# A nanobody against a helical face of a DUF3077 protein

The target is a DUF3077 domain-containing protein from Escherichia marmotae, possibly just one domain of it.

Target sequence: MCNKNTPDAAAEAIKTLMHALIDINYTAGLAKNKKDAVFTSSVLESIQIIAEHALNKSQNILIADVQEVHHA

The site is mostly helical. One stretch of the target presents H19, D23, Y26, L30 and K34, and another runs from V38 and F39 through E45, I49 and I50 to E52 and H53.

Starting nanobody: QVQLQESGGGLVQPGGSLRLSCAASGDIFSILMAGWYRQAPGHQRELVAVKGARGNENYTESVKGRFTISRDNARKMVYLQMNSLKPEDTAVYYCNALIKGRIGGSYRAGEYWGQGTQVTVSS

Co-folded model of the target and the binder:
């Protein structure tokens, strides 16, 4: 019996990365519209954080899926 | 819904101090960036200070050494400590933040503004 309601790890990782790209695009747009150098510097930090979090989360999802551990 | 609410404004004499607070509420994953803007009558809104999630701080030149932005991530609070206040600092101060908050079924980055708090510095 195939349970199609259970998401696989690859789909979850892709969703995580796609959401990060959406947020990065939004955040970059704010910097272009405001044209303030101080604001722009802080926006770049925010973009790095969004990207790093998504990469770490997607990697953890994929690593957990590969590692099948049964403990007694 | 994510909301920002300022408090702590008021009337103060030149040379005095005030501490502004901004409370973020709603279903919030993280505050990516927070800051303060101000607007005096007849002037454009201007950036005062901004602080990133990793602690980078930037200030407009006219407030450097007098104002300090800080954050309490656990309480979702943003603060502006204003020392050595001058009449030129008189303005409505607005909290601004880039917040990853719940929109529909997922968390999304969005820009949010408070409604402002009045700071008046007069002799």
């Amino acid at each position: 019996m195939c349970n199609k309601n259970t998401p696989d790890a690859a789909a979850e990782a892709i969703k995580t990365l796609m959401h990060a790209l959406i947020d990065i695009n939004y955040t970059a747009g704010l910097a272009k519209n405001k044209k303030d150098a101080v604001f722009t510097s802080s926006v770049l930090e925010s973009i790095q954080i969004i990207a790093e979090h998504a990469l770490n989360k997607s990697q953890n999802i994929l690593i957990a899926d590969v590692q099948e551990v049964h403990h007694a | 819904q994510v909301q920002l609410q300022e408090s702590g404004g008021g009337l103060v004499q030149p040379g005095g101090s005030l501490r502004l607070s901004c409370a973020a509420s709603g279903d919030i994953f993280s505050i990516l960036m927070a800051g303060w803007y101000r607007q005096a009558p007849g002037h454009q809104r201007e950036l005062v200070a901004v602080k990133g999630a990793r602690g980078n701080e930037n200030y407009t030149e006219s407030v450097k050494g007098r104002f300090t932005i800080s954050r309490d991530n656990a309480r979702k609070m943003v603060y502006l400590q204003m020392n050595s206040l001058k009449p030129e600092d008189t303005a409505v101060y607005y909290c601004n933040a880039l917040i990853k908050g719940r929109i529909g079924g997922s968390y999304r980055a969005g820009e949010y503004w408070g409604q402002g708090t009045q700071v008046t510095v007069s002799s």

Residues are numbered sequentially along each chain, without an antibody numbering scheme. Every structure and outcome here is computed, and none is measured.

Initially, the nanobody's CDR3 lies along the first stretch, while CDR1 and CDR2 meet the second. Each step makes replacements in the template, the best nanobody so far, and is compared with it.

## CDR3 and the tip of CDR2

Step 1 makes Y107G in CDR3, and the model finds binding much less likely. Either residue only grazes target D23, and the nanobody's Y37 loses its hydrogen bond to target K34. These contacts hardly explain so large a drop; glycine may loosen the loop.

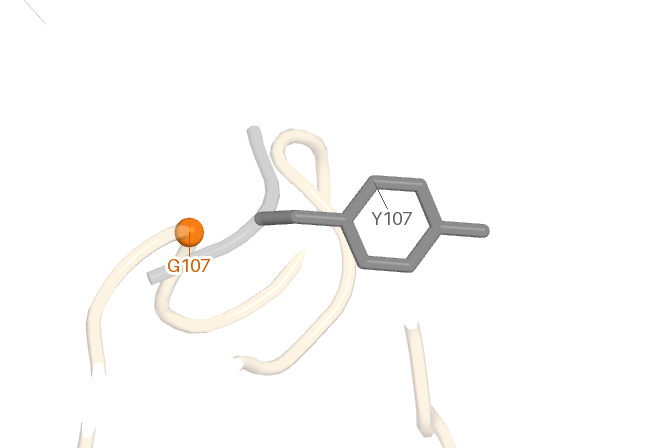
Y107G, with no target residue near enough to draw; close-ups show old side chains in gray, new ones in orange and target residues in blue. Each close-up shows one of several predicted models, with close polar atoms joined by dashes; the text counts only contacts that most of the models share.

Step 2 pairs L98F with G110L in CDR3, giving a design less likely to bind, by the model. Position 98 trades target Y26 and T27 for L30 and F39, and L110 finds no steady partner. The pose shifts, and CDR1's L32 loses its hold on target S46 and I50, perhaps because the added bulk displaces the nanobody.

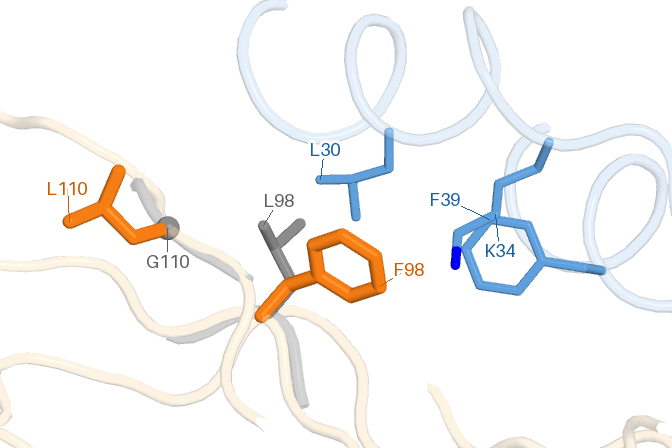
L98F and G110L near target L30, K34 and F39, with the old binder overlaid on the new pose.

With R54L in CDR2 and S106Q in CDR3, step 3 is far less likely to bind in the prediction. R54 lies against target E45 and I49 and forms a salt bridge with E52, which leucine cannot do; S106 merely brushes target H19. The variant cannot be placed reliably.

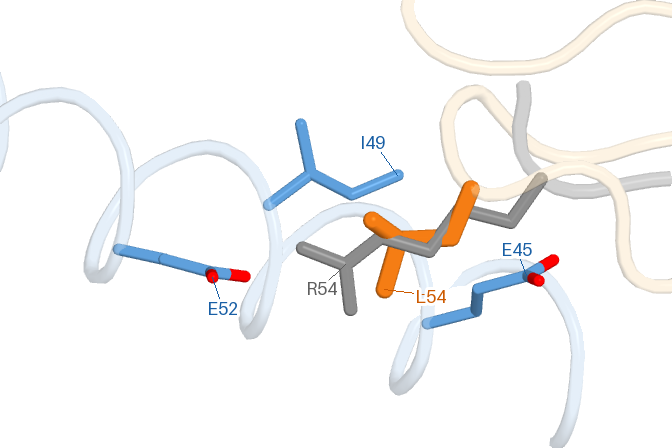
R54L with target E45, I49 and E52.

Step 4 tries L98I and Y107L, and the predicted likelihood of binding falls. I98 keeps target Y26 and reaches L30 and F39, while L107 skims H19. The pose moves again, costing the nanobody L32's hold on target S46 and I50 and R54's salt bridge.

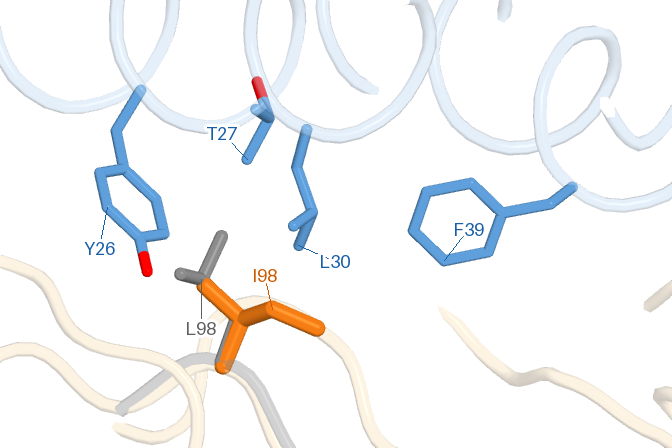
L98I among target Y26, T27, L30 and F39, with the old binder overlaid on the new pose.

R108N and E111S, both in CDR3, leave step 5 less likely to bind, by the model. Position 108 stays peripheral. S111 retains the backbone hydrogen bond to target Y26 and the contact with L30, but lacks the charge to pair with K34, a plausible cause. The nanobody's Y37 also releases that lysine.

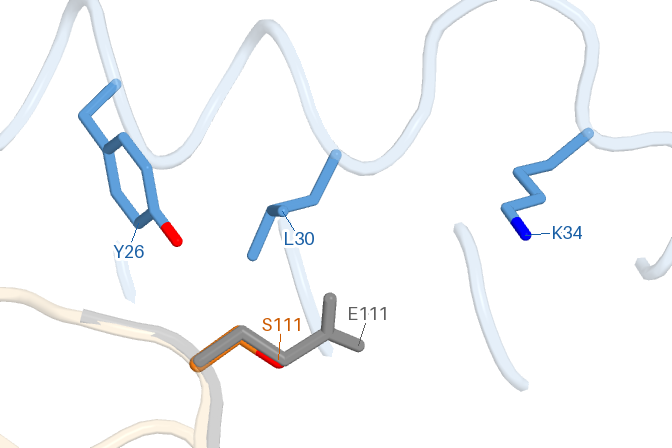
E111S with target Y26, L30 and K34.

Step 6 combines R54I with S106Q, and the model rates binding much less likely. Isoleucine cannot pair with target E52 either, and no dependable pose emerges. Since S106Q accompanies both this replacement and R54L, the causes remain entangled.

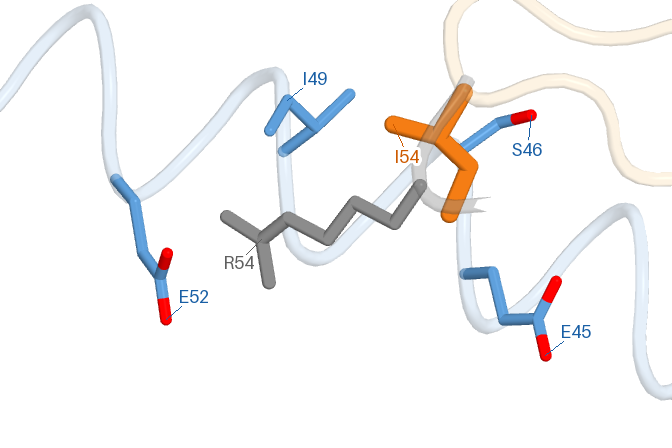
R54I with target E45, S46, I49 and E52.

After Y59F in CDR2 and R108E, step 7 is about as likely to bind as the template, by the model. Both positions have only glancing contacts, before and after. The pose shifts, with CDR1 gaining target D23 and T27 but losing S46, I50 and F39, changes that may offset each other. The template stays.

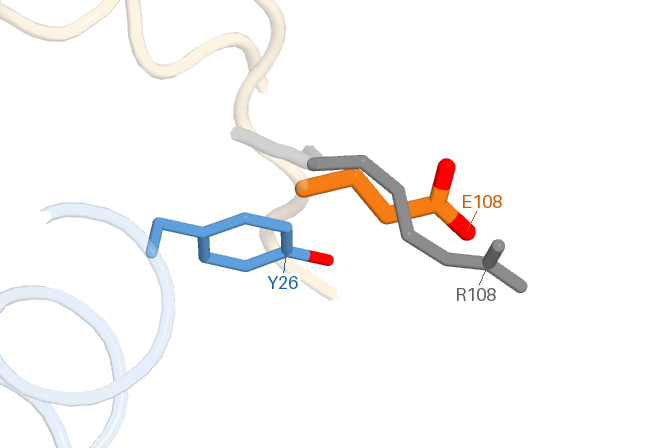
R108E near target Y26, with the old binder overlaid on the new pose.

Step 8 makes R54M alone, and predicted binding becomes far less likely. Methionine is long and flexible like arginine but uncharged, and the model finds no trustworthy placement. Losing R54 is thus enough, probably because its charge anchors CDR2 to target E52.

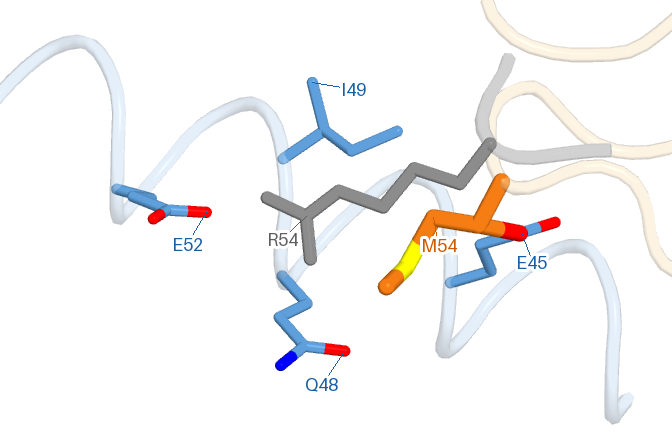
R54M with target E45, Q48, I49 and E52.

## Around target Y26 and the neighboring helix

Step 9 introduces A109V in CDR3, which the model finds more likely to bind. Valine keeps alanine's backbone hydrogen bond and contact with target D23 and also reaches Y26 and I50. Its extra methyl groups seem to fill space between the two stretches. The nanobody's A53 gains a backbone hydrogen bond to target E45, although L98 eases away from target Y26 and T27. This becomes the template.

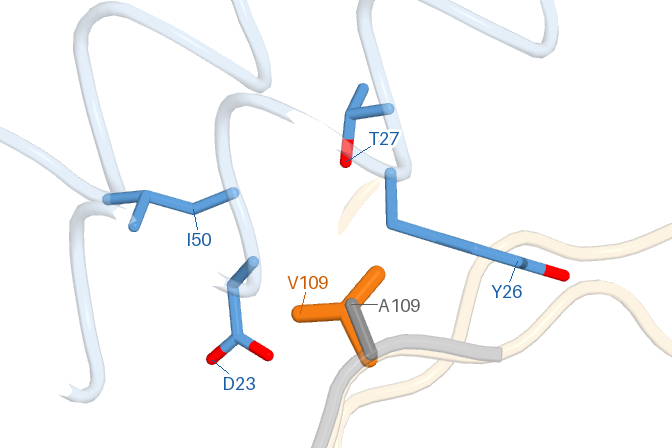
A109V among target D23, Y26, T27 and I50.

L98Y and E111L together make step 10 much less likely to bind, by the model. L98 sits loosely near target Y26, T27, L30 and S46, where tyrosine may be too large, and leucine at 111 cannot form the salt bridge to target K34. The predicted pose is too uncertain to show contacts.

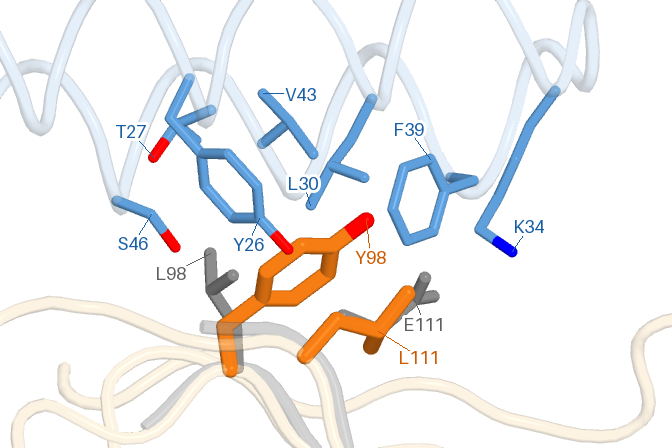
L98Y and E111L with nearby target residues, including Y26, L30, K34 and F39.

For step 11, N56T in CDR2 joins G110L, and the modelled chance of binding rises. Threonine turns a faint contact with target E45 into a hydrogen bond, while leucine rests against the ring of target Y26, which glycine scarcely met. Either could account for the gain, and both enter the template. G110L also appeared in step 2, so its surroundings may matter.

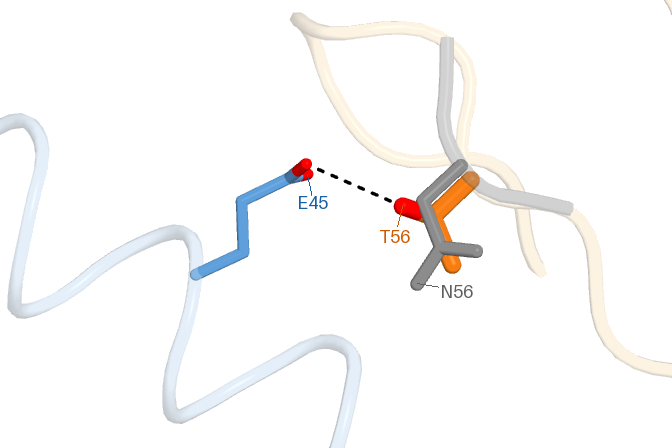
N56T beside target E45.

Step 12 makes V50A in CDR2 along with L98V; by the model, it is far less likely to bind. Alanine nearly loses valine's contact with target S42, while V98 settles against target L30. Shortening both side chains may leave the interface underfilled.

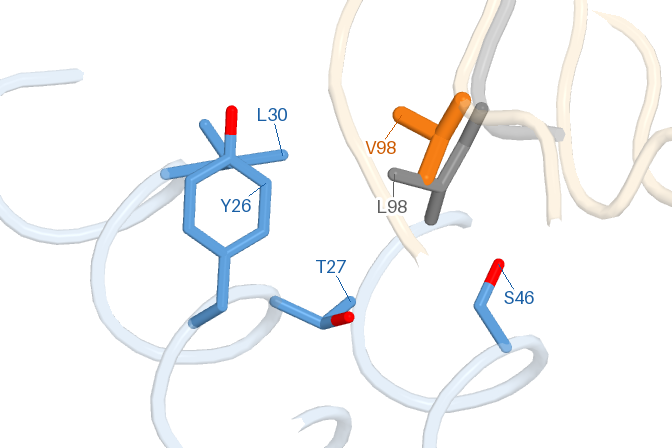
L98V with target Y26, T27, L30 and S46.

## CDR2 along target E45, and CDR3 near target H19

G52L, the CDR2 replacement in step 13, lowers the predicted likelihood of binding. Leucine presses on target S42 and E45, where glycine hardly reached. However, the nanobody's L32 loses its backbone hydrogen bond to target S46, and its M33 and L47 lose target V43 and F39. The new side chain probably acts as a wedge.

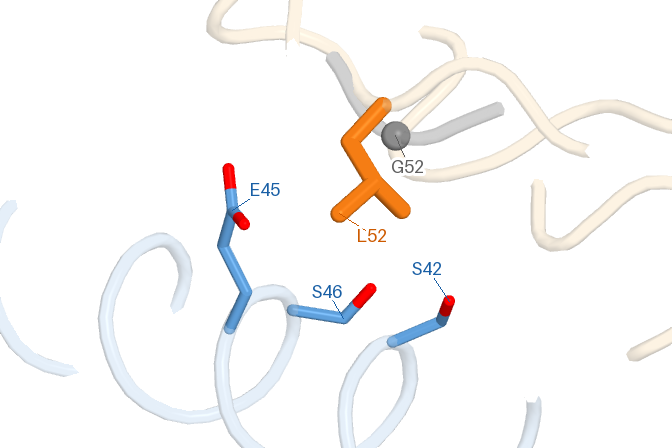
G52L against target S42, E45 and S46.

Step 14 brings T56P and R108I, and the model considers the result less likely to bind. Proline has no donor to maintain the hydrogen bond to target E45. R108, which in this template leans on target H19 and hydrogen-bonds to it, becomes an isoleucine that just brushes target D23. Either loss could matter.

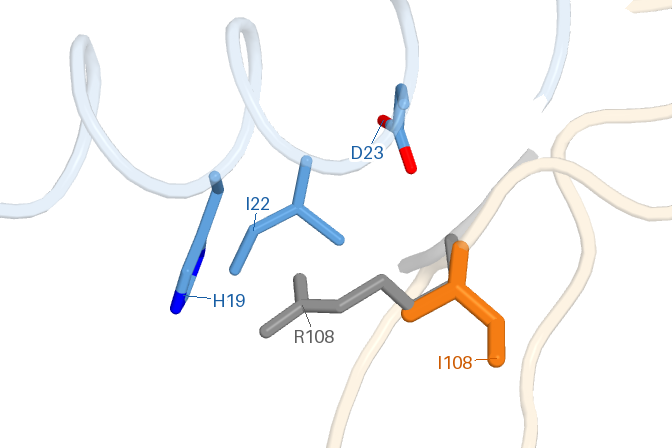
R108I near target H19, I22 and D23.

With G52A and R54Y, step 15 comes out less likely to bind in the model. Alanine meets target S42 and E45. Tyrosine lies along target E45, Q48 and I49, with a backbone hydrogen bond to E45, but offers E52 a neutral hydrogen bond in place of the salt bridge.

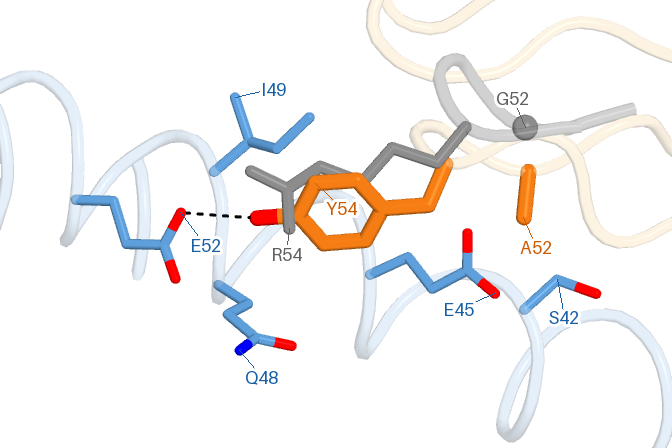
R54Y and G52A with target S42, E45, Q48, I49 and E52.

Step 16 tests R54F by itself, and binding is much less likely, by the model. Phenylalanine covers the same target residues as tyrosine except E52, having no polar group to offer it. Tyrosine's hydroxyl may therefore partly substitute for arginine's charge, though G52A complicates the comparison.

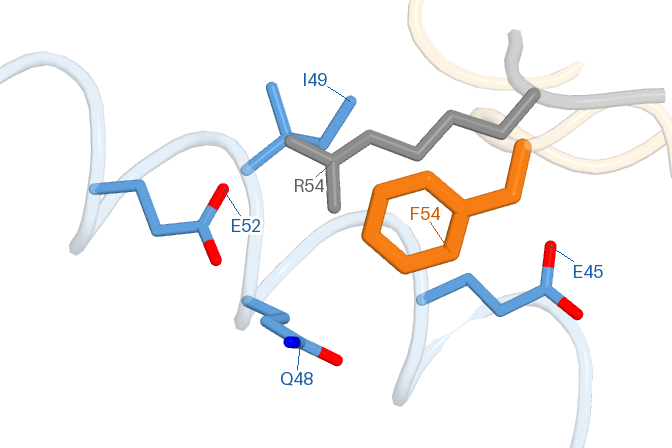
R54F with target E45, Q48, I49 and E52.

A53L in CDR2 and S106Y in CDR3 make step 17 more likely to bind, according to the model. L53 keeps the backbone hydrogen bond to target E45 and adds a hydrophobic contact with I49, while Y106 extends far enough to lie against target H19. The nanobody's Y37 also regains its hydrogen bond to target K34. The individual contributions are unknown, and the template takes both replacements.

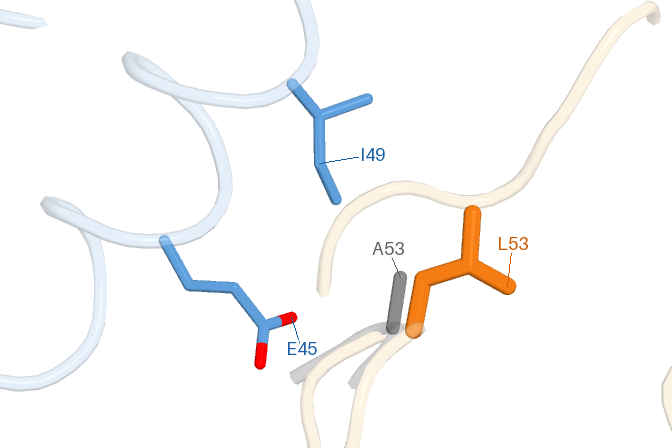
A53L beside target E45 and I49.

Step 18 couples G52A with R54E, and the modelled likelihood of binding drops sharply. A52 touches target E45, but E54 loses arginine's bonds to target E45 and E52 and only skims I49. A negative charge between two glutamates is probably repelled.

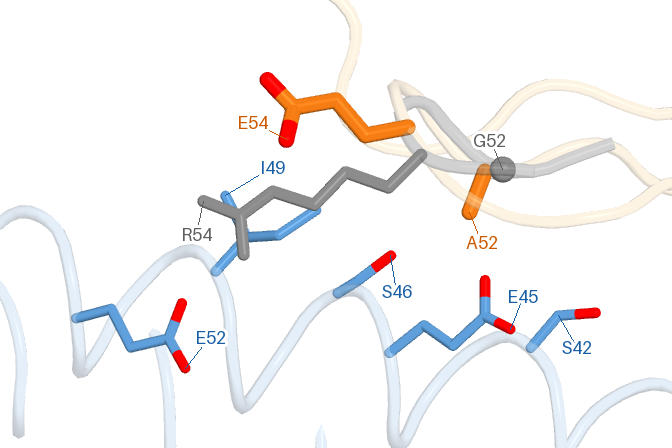
R54E and G52A with target S42, E45, S46, I49 and E52.

In step 19, G55R in CDR2 and K100Q in CDR3 leave the design roughly as likely to bind, by the model. Position 55 bonds to target E45 through its backbone with either residue. K100, initially paired with target D23, only grazes target H53 in this template, so glutamine gives up little. The template is unchanged.

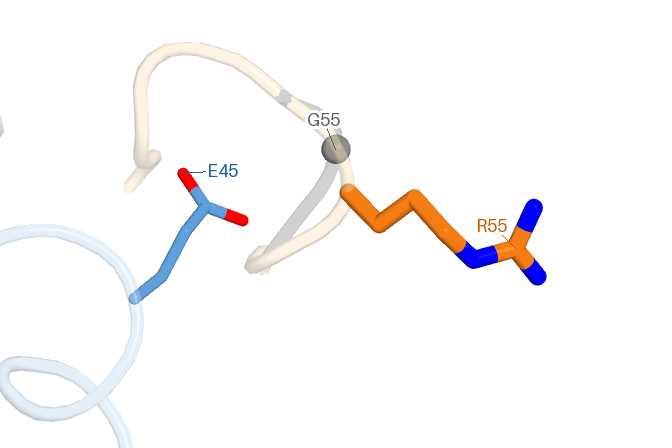
G55R beside target E45.

## The whole interface

The best design comes from step 17 and carries A53L, N56T, S106Y, A109V and G110L. By the model, it is far more likely to bind than the starting nanobody, and its interface is predicted with confidence.

Final sequence: QVQLQESGGGLVQPGGSLRLSCAASGDIFSILMAGWYRQAPGHQRELVAVKGLRGTENYTESVKGRFTISRDNARKMVYLQMNSLKPEDTAVYYCNALIKGRIGGYYRVLEYWGQGTQVTVSS

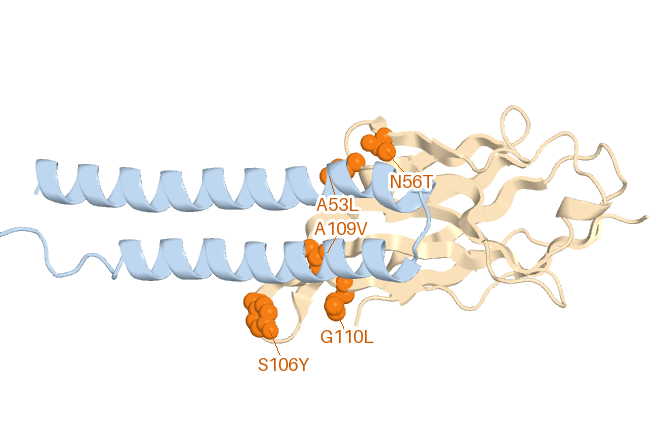
The whole final complex, with the target in pale blue, the nanobody in pale orange and side chains that differ from the start as orange spheres.

The predictions favor complementary charges in the nanobody: R54 facing target E52 and, on less direct evidence, E111 facing target K34. Target E45 is served by the backbone of nanobody positions 53 to 56 and by the T56 hydroxyl. The nanobody's L32 and M33 hold the target's second stretch, and its R108 ends up paired with target D23.

Around these anchors, the predictions favor hydrophobic filling: nanobody V109 against target D23 and I50, L110 against Y26, L53 against I49, and aromatic Y106 against H19. Only valine's benefit is isolated.

They disfavor neutral or acidic side chains at nanobody position 54, bulk at 52 and glycine at 107. Every variant replacing L98 also fares worse, though always alongside another change. Added contacts appear to help when they leave the existing anchors in place.